User: The target is a thioredoxin family protein from Gemmatimonadota: MTLDFPALWARAVPWPRYLRADMDHYELWRGVYEHAQAPPWAVDGFTASLARRLLVLAADWCGDASNTVPVLARLAELVPGMELRVLERDEFPEVMDRYLINGSRSIPIVIALDARFHELGHWGPRPAALQAWVLANKAMIPSPQRYAYARKWYAKDKGETTLWEVLYSVNSQQ

The starting design is a 79-residue minibinder: MLSKRSEAIFLAFKIYKIIQEKLVESGSYEISPDDKVLSNAYKIIKEGLSIVSKNPDNDEILDKVLEKLEKALEELEKS

Modelled complex:
């Protein structure tokens, strides 16, 4: 079944309303957003692309979402006509089940849509190099230490790999 | 026949993919400023993407971007 993106978009939470003081890990979400800088190469690349809607499947407890979605939200603010909205994973199983990663309900999933709601590409749950690290180490390194590594990795990356990979997904499927 | 703009974008993403493969193969998972080949290639594709996006029909500028991208690719493939 093809997803009804106009209907899903209408139900999705616009970014300014999603960032709430009562969400899990609010200070991390807020801090990443406040410090996010969408560099000129990313703003220029997305502006030149067909992408105008970022529909994101996420949950506030997710560490990868808290480190990536606010960066994309900042980008969307700087690209004319672009908007980011969030779908709560557990409220939209029909969407989650269309974007499984190796059979897993991994989040975030970023779905890039054009101005007419056609899917240009999708991305997630994390940058490829970080994902490779997680897969190589998850059997030997406990979750708290992996989360700490990931947070440092995102801090050093400053969102640039996330921006590259989402932009790649937008351009590679056209 | 790809336009010069499309060729430059494709080459920039090809270089990006090679950078990611090398990070995984080396076990570093992130670009070190001390790795001059990787850090330079990354700088070149970021600058190139911005230039291409702003100058989609300027053949002289696009030729220069393509030359820098090809040189960066050559350096990556030697390492």
């Amino acid at each position: 079944m093809t997803l009804d993106f106009p209907a899903l978009w209408a139900r999705a939470v616009p970014w300014p309303r999603y960032l709430r003081a009562d969400m899990d890990h609010y200070e991390l979400w807020r801090g990443v957003y406040e410090h996010a800088q969408a560099p000129p190469w990313a703003v220029d690349g997305f502006t030149a692309s067909l992408a105008r809607r970022l529909l994101v499947l996420a949950a506030d407890w997710c560490g990868d979402a808290s480190n990536t979605v606010p960066v994309l939200a900042r980008l969307a603010e700087l690209v004319p006509g672009m908007e980011l909205r969030v779908l709560e994973r557990d409220e939209f199983p029909e969407v989650m089940d269309r974007y499984l990663i190796n059979g897993s309900r991994s989040i975030p999933i970023v779905i890039a849509l054009d101005a007419r709601f056609h899917e240009l590409g999708h991305w997630g749950p994390r940058p490829a190099a970080l994902q490779a690290w997680v897969l190589a180490n998850k059997a030997m390194i406990p979750s708290p230490q992996r989360y700490a590594y990931a947070r440092k990795w995102y801090a050093k990356d400053k969102g640039e790999t996330t921006l590259w990979e989402v932009l790649y997904s937008v351009n590679s499927q056209q | 026949m790809l336009s010069k703009r499309s060729e430059a974008i494709f080459l920039a993403f090809k270089i990006y993919k090679i950078i990611q493969e090398k990070l995984v193969e080396s076990g570093s998972y992130e670009i070190s400023p001390d790795d001059k080949v990787l850090s330079n290639a990354y700088k070149i594709i970021k600058e190139g993407l911005s230039i291409v996006s702003k100058n989609p029909d300027n053949d002289e500028i696009l030729d220069k971007v393509l030359e820098k991208l090809e040189k960066a690719l050559e350096e990556l493939e030697k390492s």

How does it sit on the target?

Reply: Every structure and binding outcome here comes from prediction, not measurement. The binder's F13 and Y16, on helix 1, and Y42, I45, K46 and L49, on helix 2, surround target W164. Helix 2 also meets the target's W41, D44 and E160. Binder V24 and loop residue Y29 lie against target A132, while binder E30 pairs with target K156.

User: Does K54D make the binder bind better?

Reply: No, it is predicted to bind worse. K54, on helix 2, forms a salt bridge with target D44. Aspartate puts two negative charges close together, and their repulsion probably accounts for the loss.

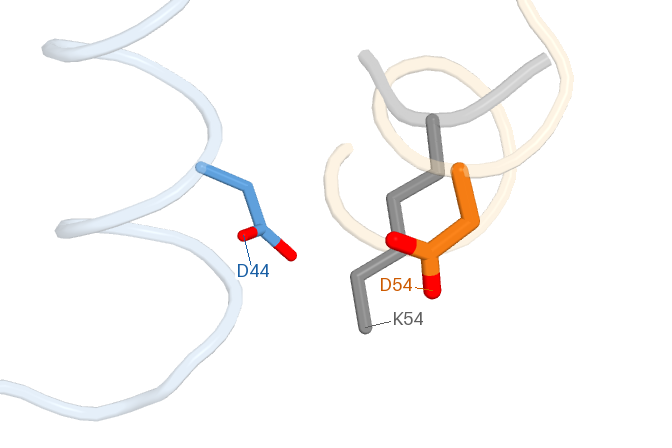
K54D beside target D44, with the old side chain gray, the new one orange and target residues blue. These views use one predicted model apiece and draw its polar contacts as dashes; the text counts only contacts that most of the models share.

User: Tell me whether F13V, K46L and S50M together affect binding.

Reply: They seem to: predicted binding weakens. The smaller V13 no longer reaches target N171, L46 cannot form the salt bridge to target E160, and M50 loses the hydrogen bond to target D44. The binder shifts, gaining contacts through R5 and I9 but losing its K54 salt bridge. No substitution can be blamed individually.

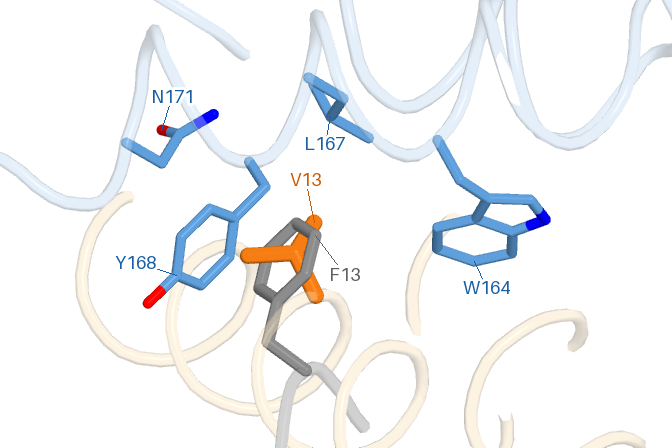
F13V with target W164, L167, Y168 and N171.

User: Is the Y16P variant predicted to strengthen or weaken binding?

Reply: It is predicted to weaken it greatly. Y16 rests against target W164 and hydrogen bonds to target E165, whereas proline makes no lasting contact. Binder Y42 loses its contacts too. Lacking a backbone amide hydrogen, proline may also distort helix 1.

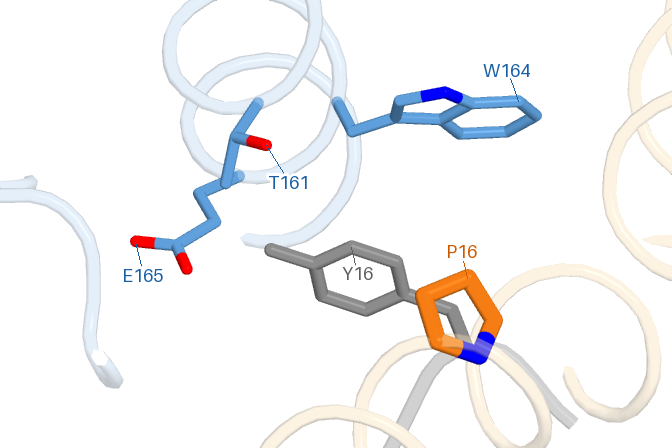
Y16P with target T161, W164 and E165.

User: Does combining F13R, Y42K and I45Y improve binding?

Reply: No, modelled binding is far worse. All three original residues touch target W164, and the variant cannot be placed reliably, so its contacts are unknown. Added charge and bulk may suit that aromatic surface poorly.

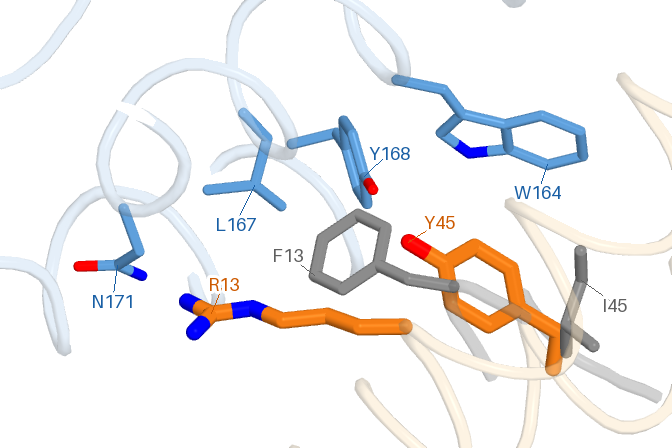
F13R and I45Y with target W164, L167, Y168 and N171.

User: Tell me whether S50K affects binding.

Reply: It seems to: computed binding falls sharply. The small S50 on helix 2 fits against target W41 and hydrogen bonds to target D44. Lysine only grazes W41, which suggests that it is too long to use the nearby acid from here.

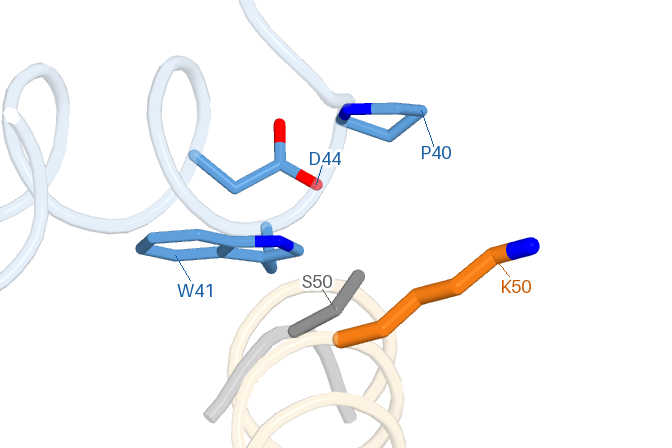
S50K with target P40, W41 and D44.

User: Is V24F expected to strengthen or weaken binding?

Reply: It is expected to weaken it by a wide margin. V24, on helix 1, sits against target A132, while phenylalanine finds no stable partner. The ring may be too large for this spot, and new hydrogen bonds from binder R5 and S53 to the target backbone do not compensate.

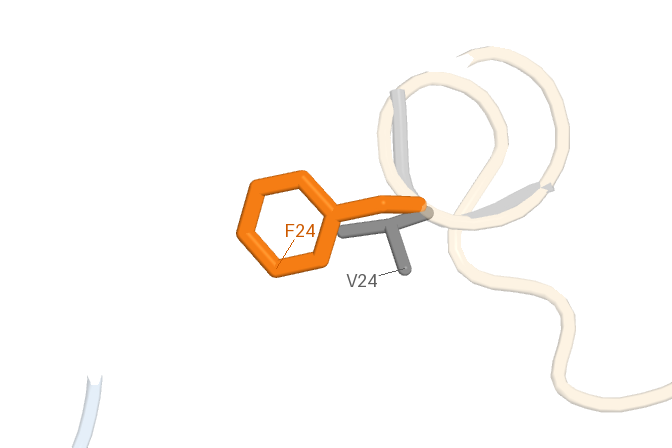
V24F, with the old binder laid onto the new pose and no target residue near enough to draw.

User: Does S53V make it bind better?

Reply: No, predicted binding stays about the same. Valine keeps this helix 2 position against target D44 and adds target A48, a reasonable nonpolar partner. The extra contact brings no clear benefit, so the starting design remains the running best.

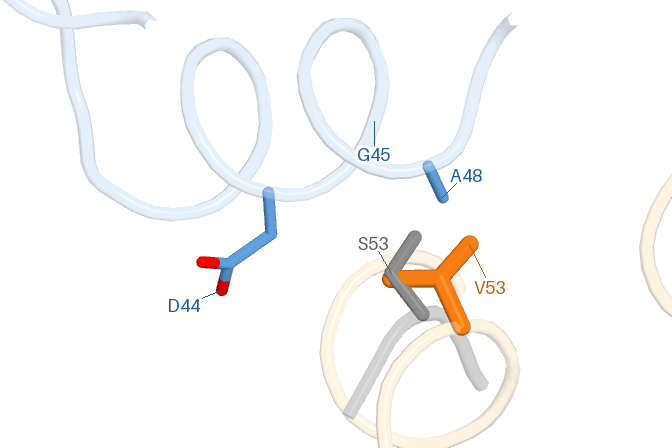
S53V with target D44, G45 and A48.

User: Tell me whether Y16R, Y29W and K54S change binding.

Reply: They don't appear to in the predictions. R16 stays on target W164 and hydrogen bonds to T161 instead of E165. W29 moves from the target's A132 and W133 to lie along Y149, K152, W153 and K156. S54 gives up the salt bridge with target D44. Gains may offset losses, or a neutral residue at 54 may simply cost less than a repelling one.

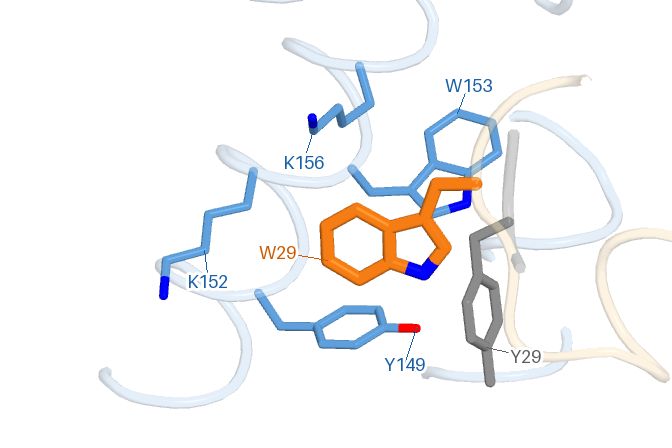
Y29W with target Y149, K152, W153 and K156, the old binder laid onto the new pose.

User: Is the variant with F13L, Y29H and E30R predicted to bind more strongly or more weakly?

Reply: Neither; predicted binding is about level. L13 keeps the phenylalanine's partners, suggesting that another sizeable hydrophobic residue can serve. H29 hydrogen bonds to target W153 and the backbone of D157. R30 trades the salt bridge with target K156 for a hydrogen bond to its backbone. Binder K54 loses its salt bridge too, so neither pairing looks essential.

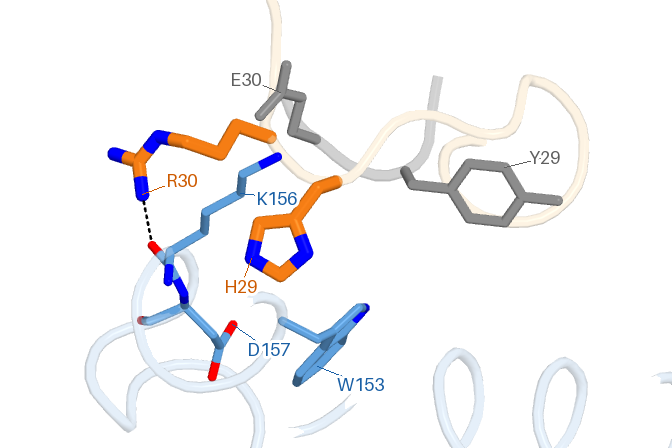
Y29H and E30R with target W153, K156 and D157, the old binder laid onto the new pose.

User: Do F13L, E30K and L49F improve binding?

Reply: No, computed binding is much worse. L13 loses target L167, which the bulkier F49 now touches, and K30 puts a positive charge beside target K156. Binder S50 and K54 also lose their polar links to target D44. Repulsion and crowding are both plausible, but this variant cannot separate them.

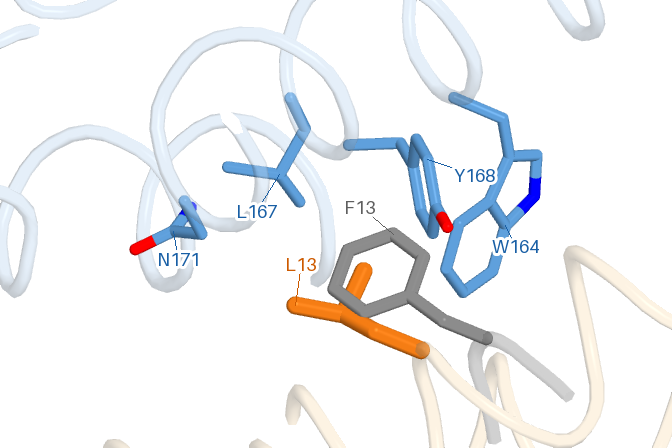
F13L with target W164, L167, Y168 and N171.

User: Tell me whether Y29V affects binding.

Reply: It doesn't appear to; modelled binding holds steady. Valine lies against target W133 and W153 and keeps the loop's backbone hydrogen bond to W153. That bond needs no particular side chain, which may explain the tolerance.

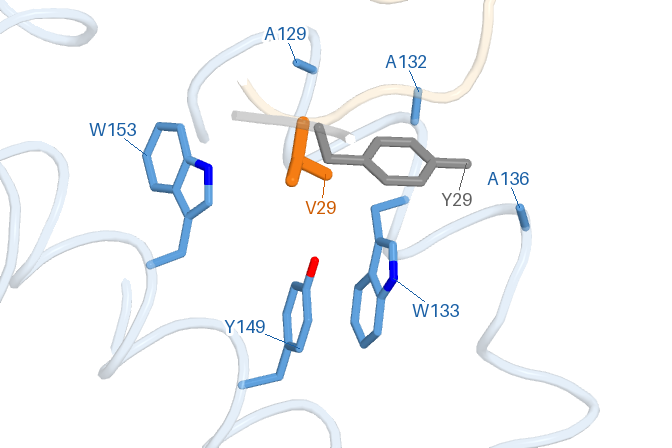
Y29V with target residues including A132, W133 and W153.

User: Is K17F predicted to strengthen or weaken binding?

Reply: It is predicted to strengthen it. K17, on helix 1, only brushes target Y168, whereas phenylalanine settles against it. A flat, nonpolar ring probably covers the tyrosine better than a flexible, charged chain does. Binder V24 also gains contact with target A129. This variant becomes the running best, carrying F17 forward.

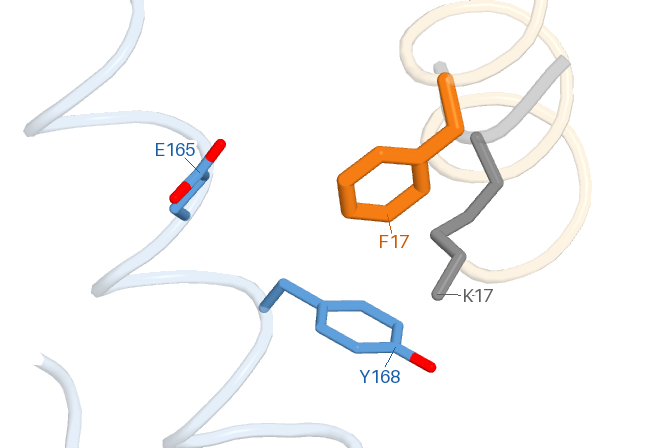
K17F with target E165 and Y168.

User: Does adding Y29T, E30W and Y42E make it bind better?

Reply: No, predicted binding drops steeply. The loop gains contacts: T29 hydrogen bonds to target Y149 and W153, and W30 leans on target W153 and K156. However, E42 loses the tyrosine's packing and hydrogen bonds with target E160 and W164. An acid may be unwelcome near E160, though its effect is not isolated.

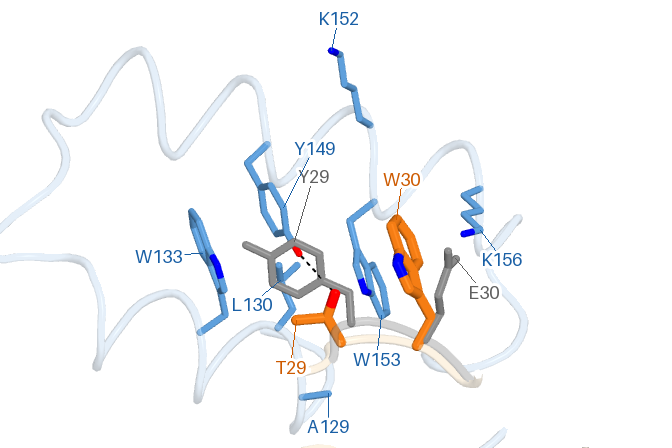
Y29T and E30W with target residues including W133, Y149, W153 and K156, the old binder laid onto the new pose.

User: Tell me whether E30L, L49M and S53V affect binding.

Reply: They seem to: predicted binding improves. In the running best, E30 hardly reaches target K156, while leucine lies across W153, K156 and D157. M49 keeps target W164 and L167 but leaves W41, and V53 extends from target D44 to G45 and A48. Broader nonpolar contact may be the reason, although no single substitution can take the credit. All three join F17 in the new running best.

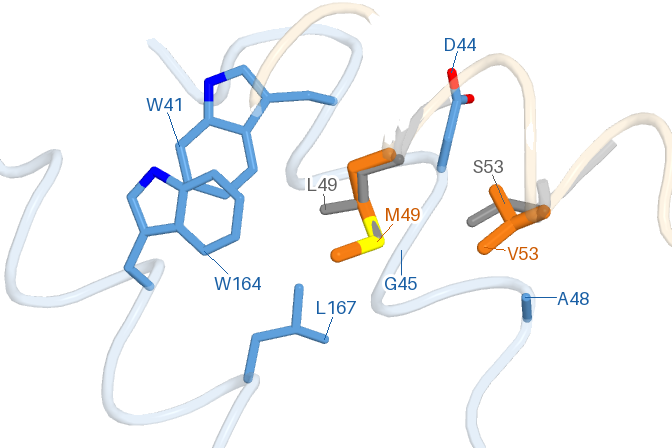
L49M and S53V with target W41, D44, G45, A48, W164 and L167.

User: Are Y16R, F17H and K46R expected to strengthen or weaken binding?

Reply: Neither; expected binding is about the same. R16 stays on target W164 and replaces the hydrogen bond to E165 with a salt bridge. R46 preserves the lysine's pairing with target E160, while H17 lets go of target Y168. The gain and loss may cancel, and these substitutions are not kept.

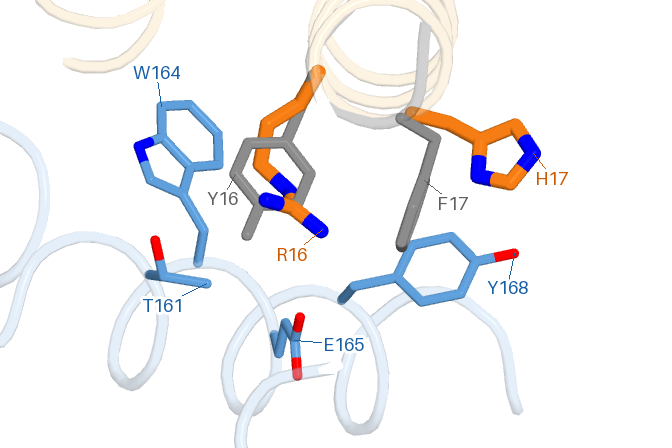
Y16R and F17H with target T161, W164, E165 and Y168.

User: Does Y42Q improve binding?

Reply: No, computed binding is about unchanged. Y42 packs against and hydrogen bonds to target E160 and W164, while glutamine merely skims E160. The contacts do not explain why losing them costs so little. The running best keeps Y42.

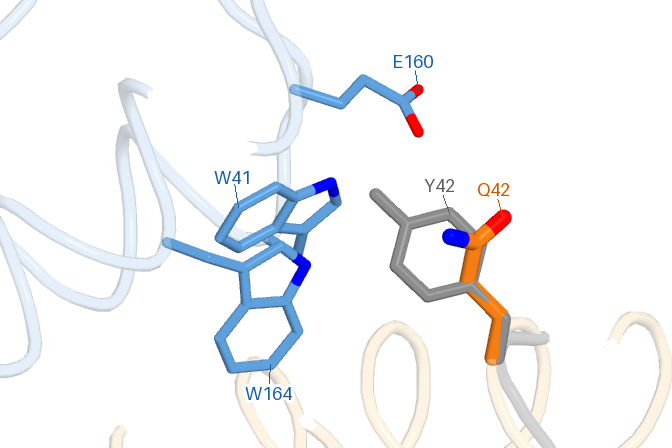
Y42Q with target W41, E160 and W164.

User: Tell me whether F17I, V24I and L30Y change binding.

Reply: They seem to: modelled binding weakens greatly. I17 still touches target Y168, and I24 still touches target A129 and A132. Y30 keeps target K156 but loses W153 and D157, and binder S50 and K54 no longer rest against target D44. Poorer shape matching is possible, but the cause cannot be assigned to one position.

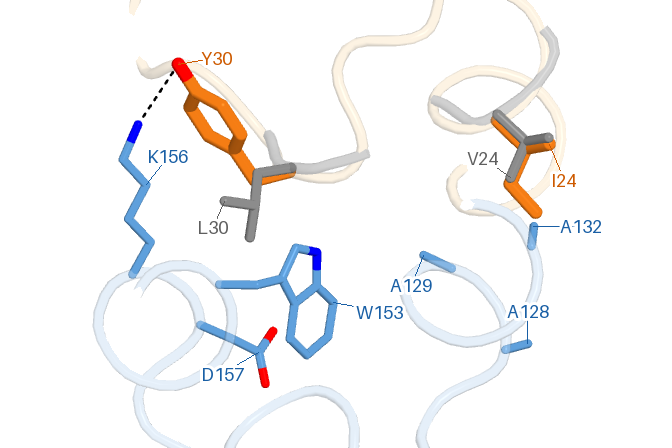
L30Y and V24I with target residues including A129, A132, W153 and K156, the old binder laid onto the new pose.

User: Is I45Y alone predicted to strengthen or weaken binding?

Reply: It is predicted to weaken it severely. I45, on helix 2, sits against target W164, and with tyrosine no reliable bound arrangement emerges. The larger, more polar side chain probably does not fit. This substitution could be enough to explain the earlier result with F13R and Y42K.

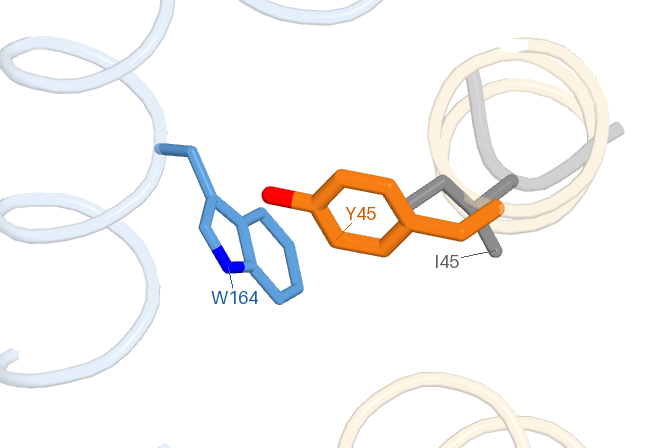
I45Y with target W164.

User: Which design is best overall, and what does this target want from a binder?

Reply: The best carries K17F, E30L, L49M and S53V: MLSKRSEAIFLAFKIYFIIQEKLVESGSYLISPDDKVLSNAYKIIKEGMSIVVKNPDNDEILDKVLEKLEKALEELEKS

It is predicted to bind far better than the start, with a confidently modelled interface.

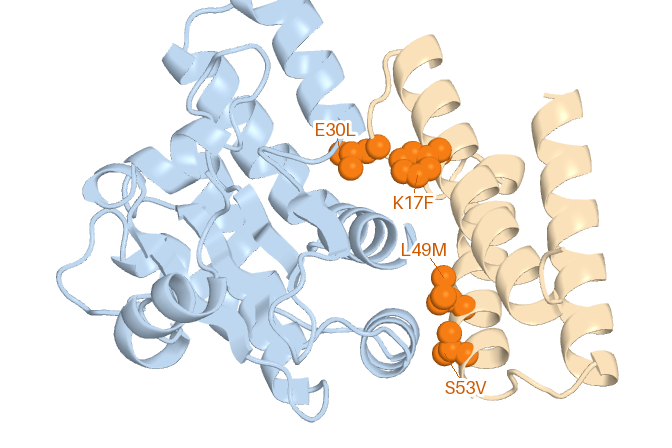
The whole final complex, with the target pale blue, the binder pale orange and side chains that differ from the start as orange spheres.

The predictions favor a hydrophobic cluster around the target's W164, L167 and Y168. On the binder, that means phenylalanine or perhaps leucine at 13, isoleucine at 45, methionine or leucine at 49, and phenylalanine at 17, the only substitution that helps on its own. Position 16 suits tyrosine or arginine, which both pack and make polar contacts.

Around that cluster, they favor compact binder residues, valine at 24 and serine at 50, with a positive charge at 46 facing target E160 and lysine or a neutral residue at 54 facing target D44. Binder L30 and V53 are favored in combination with M49, while position 29 accepts varied side chains and 42 tolerates glutamine.

The predictions argue against proline at binder position 16, large rings at 24 or 45, lysine at 50 and aspartate at 54. Lysine at 30 and glutamate at 42 are also suspect, though each appears only alongside other substitutions.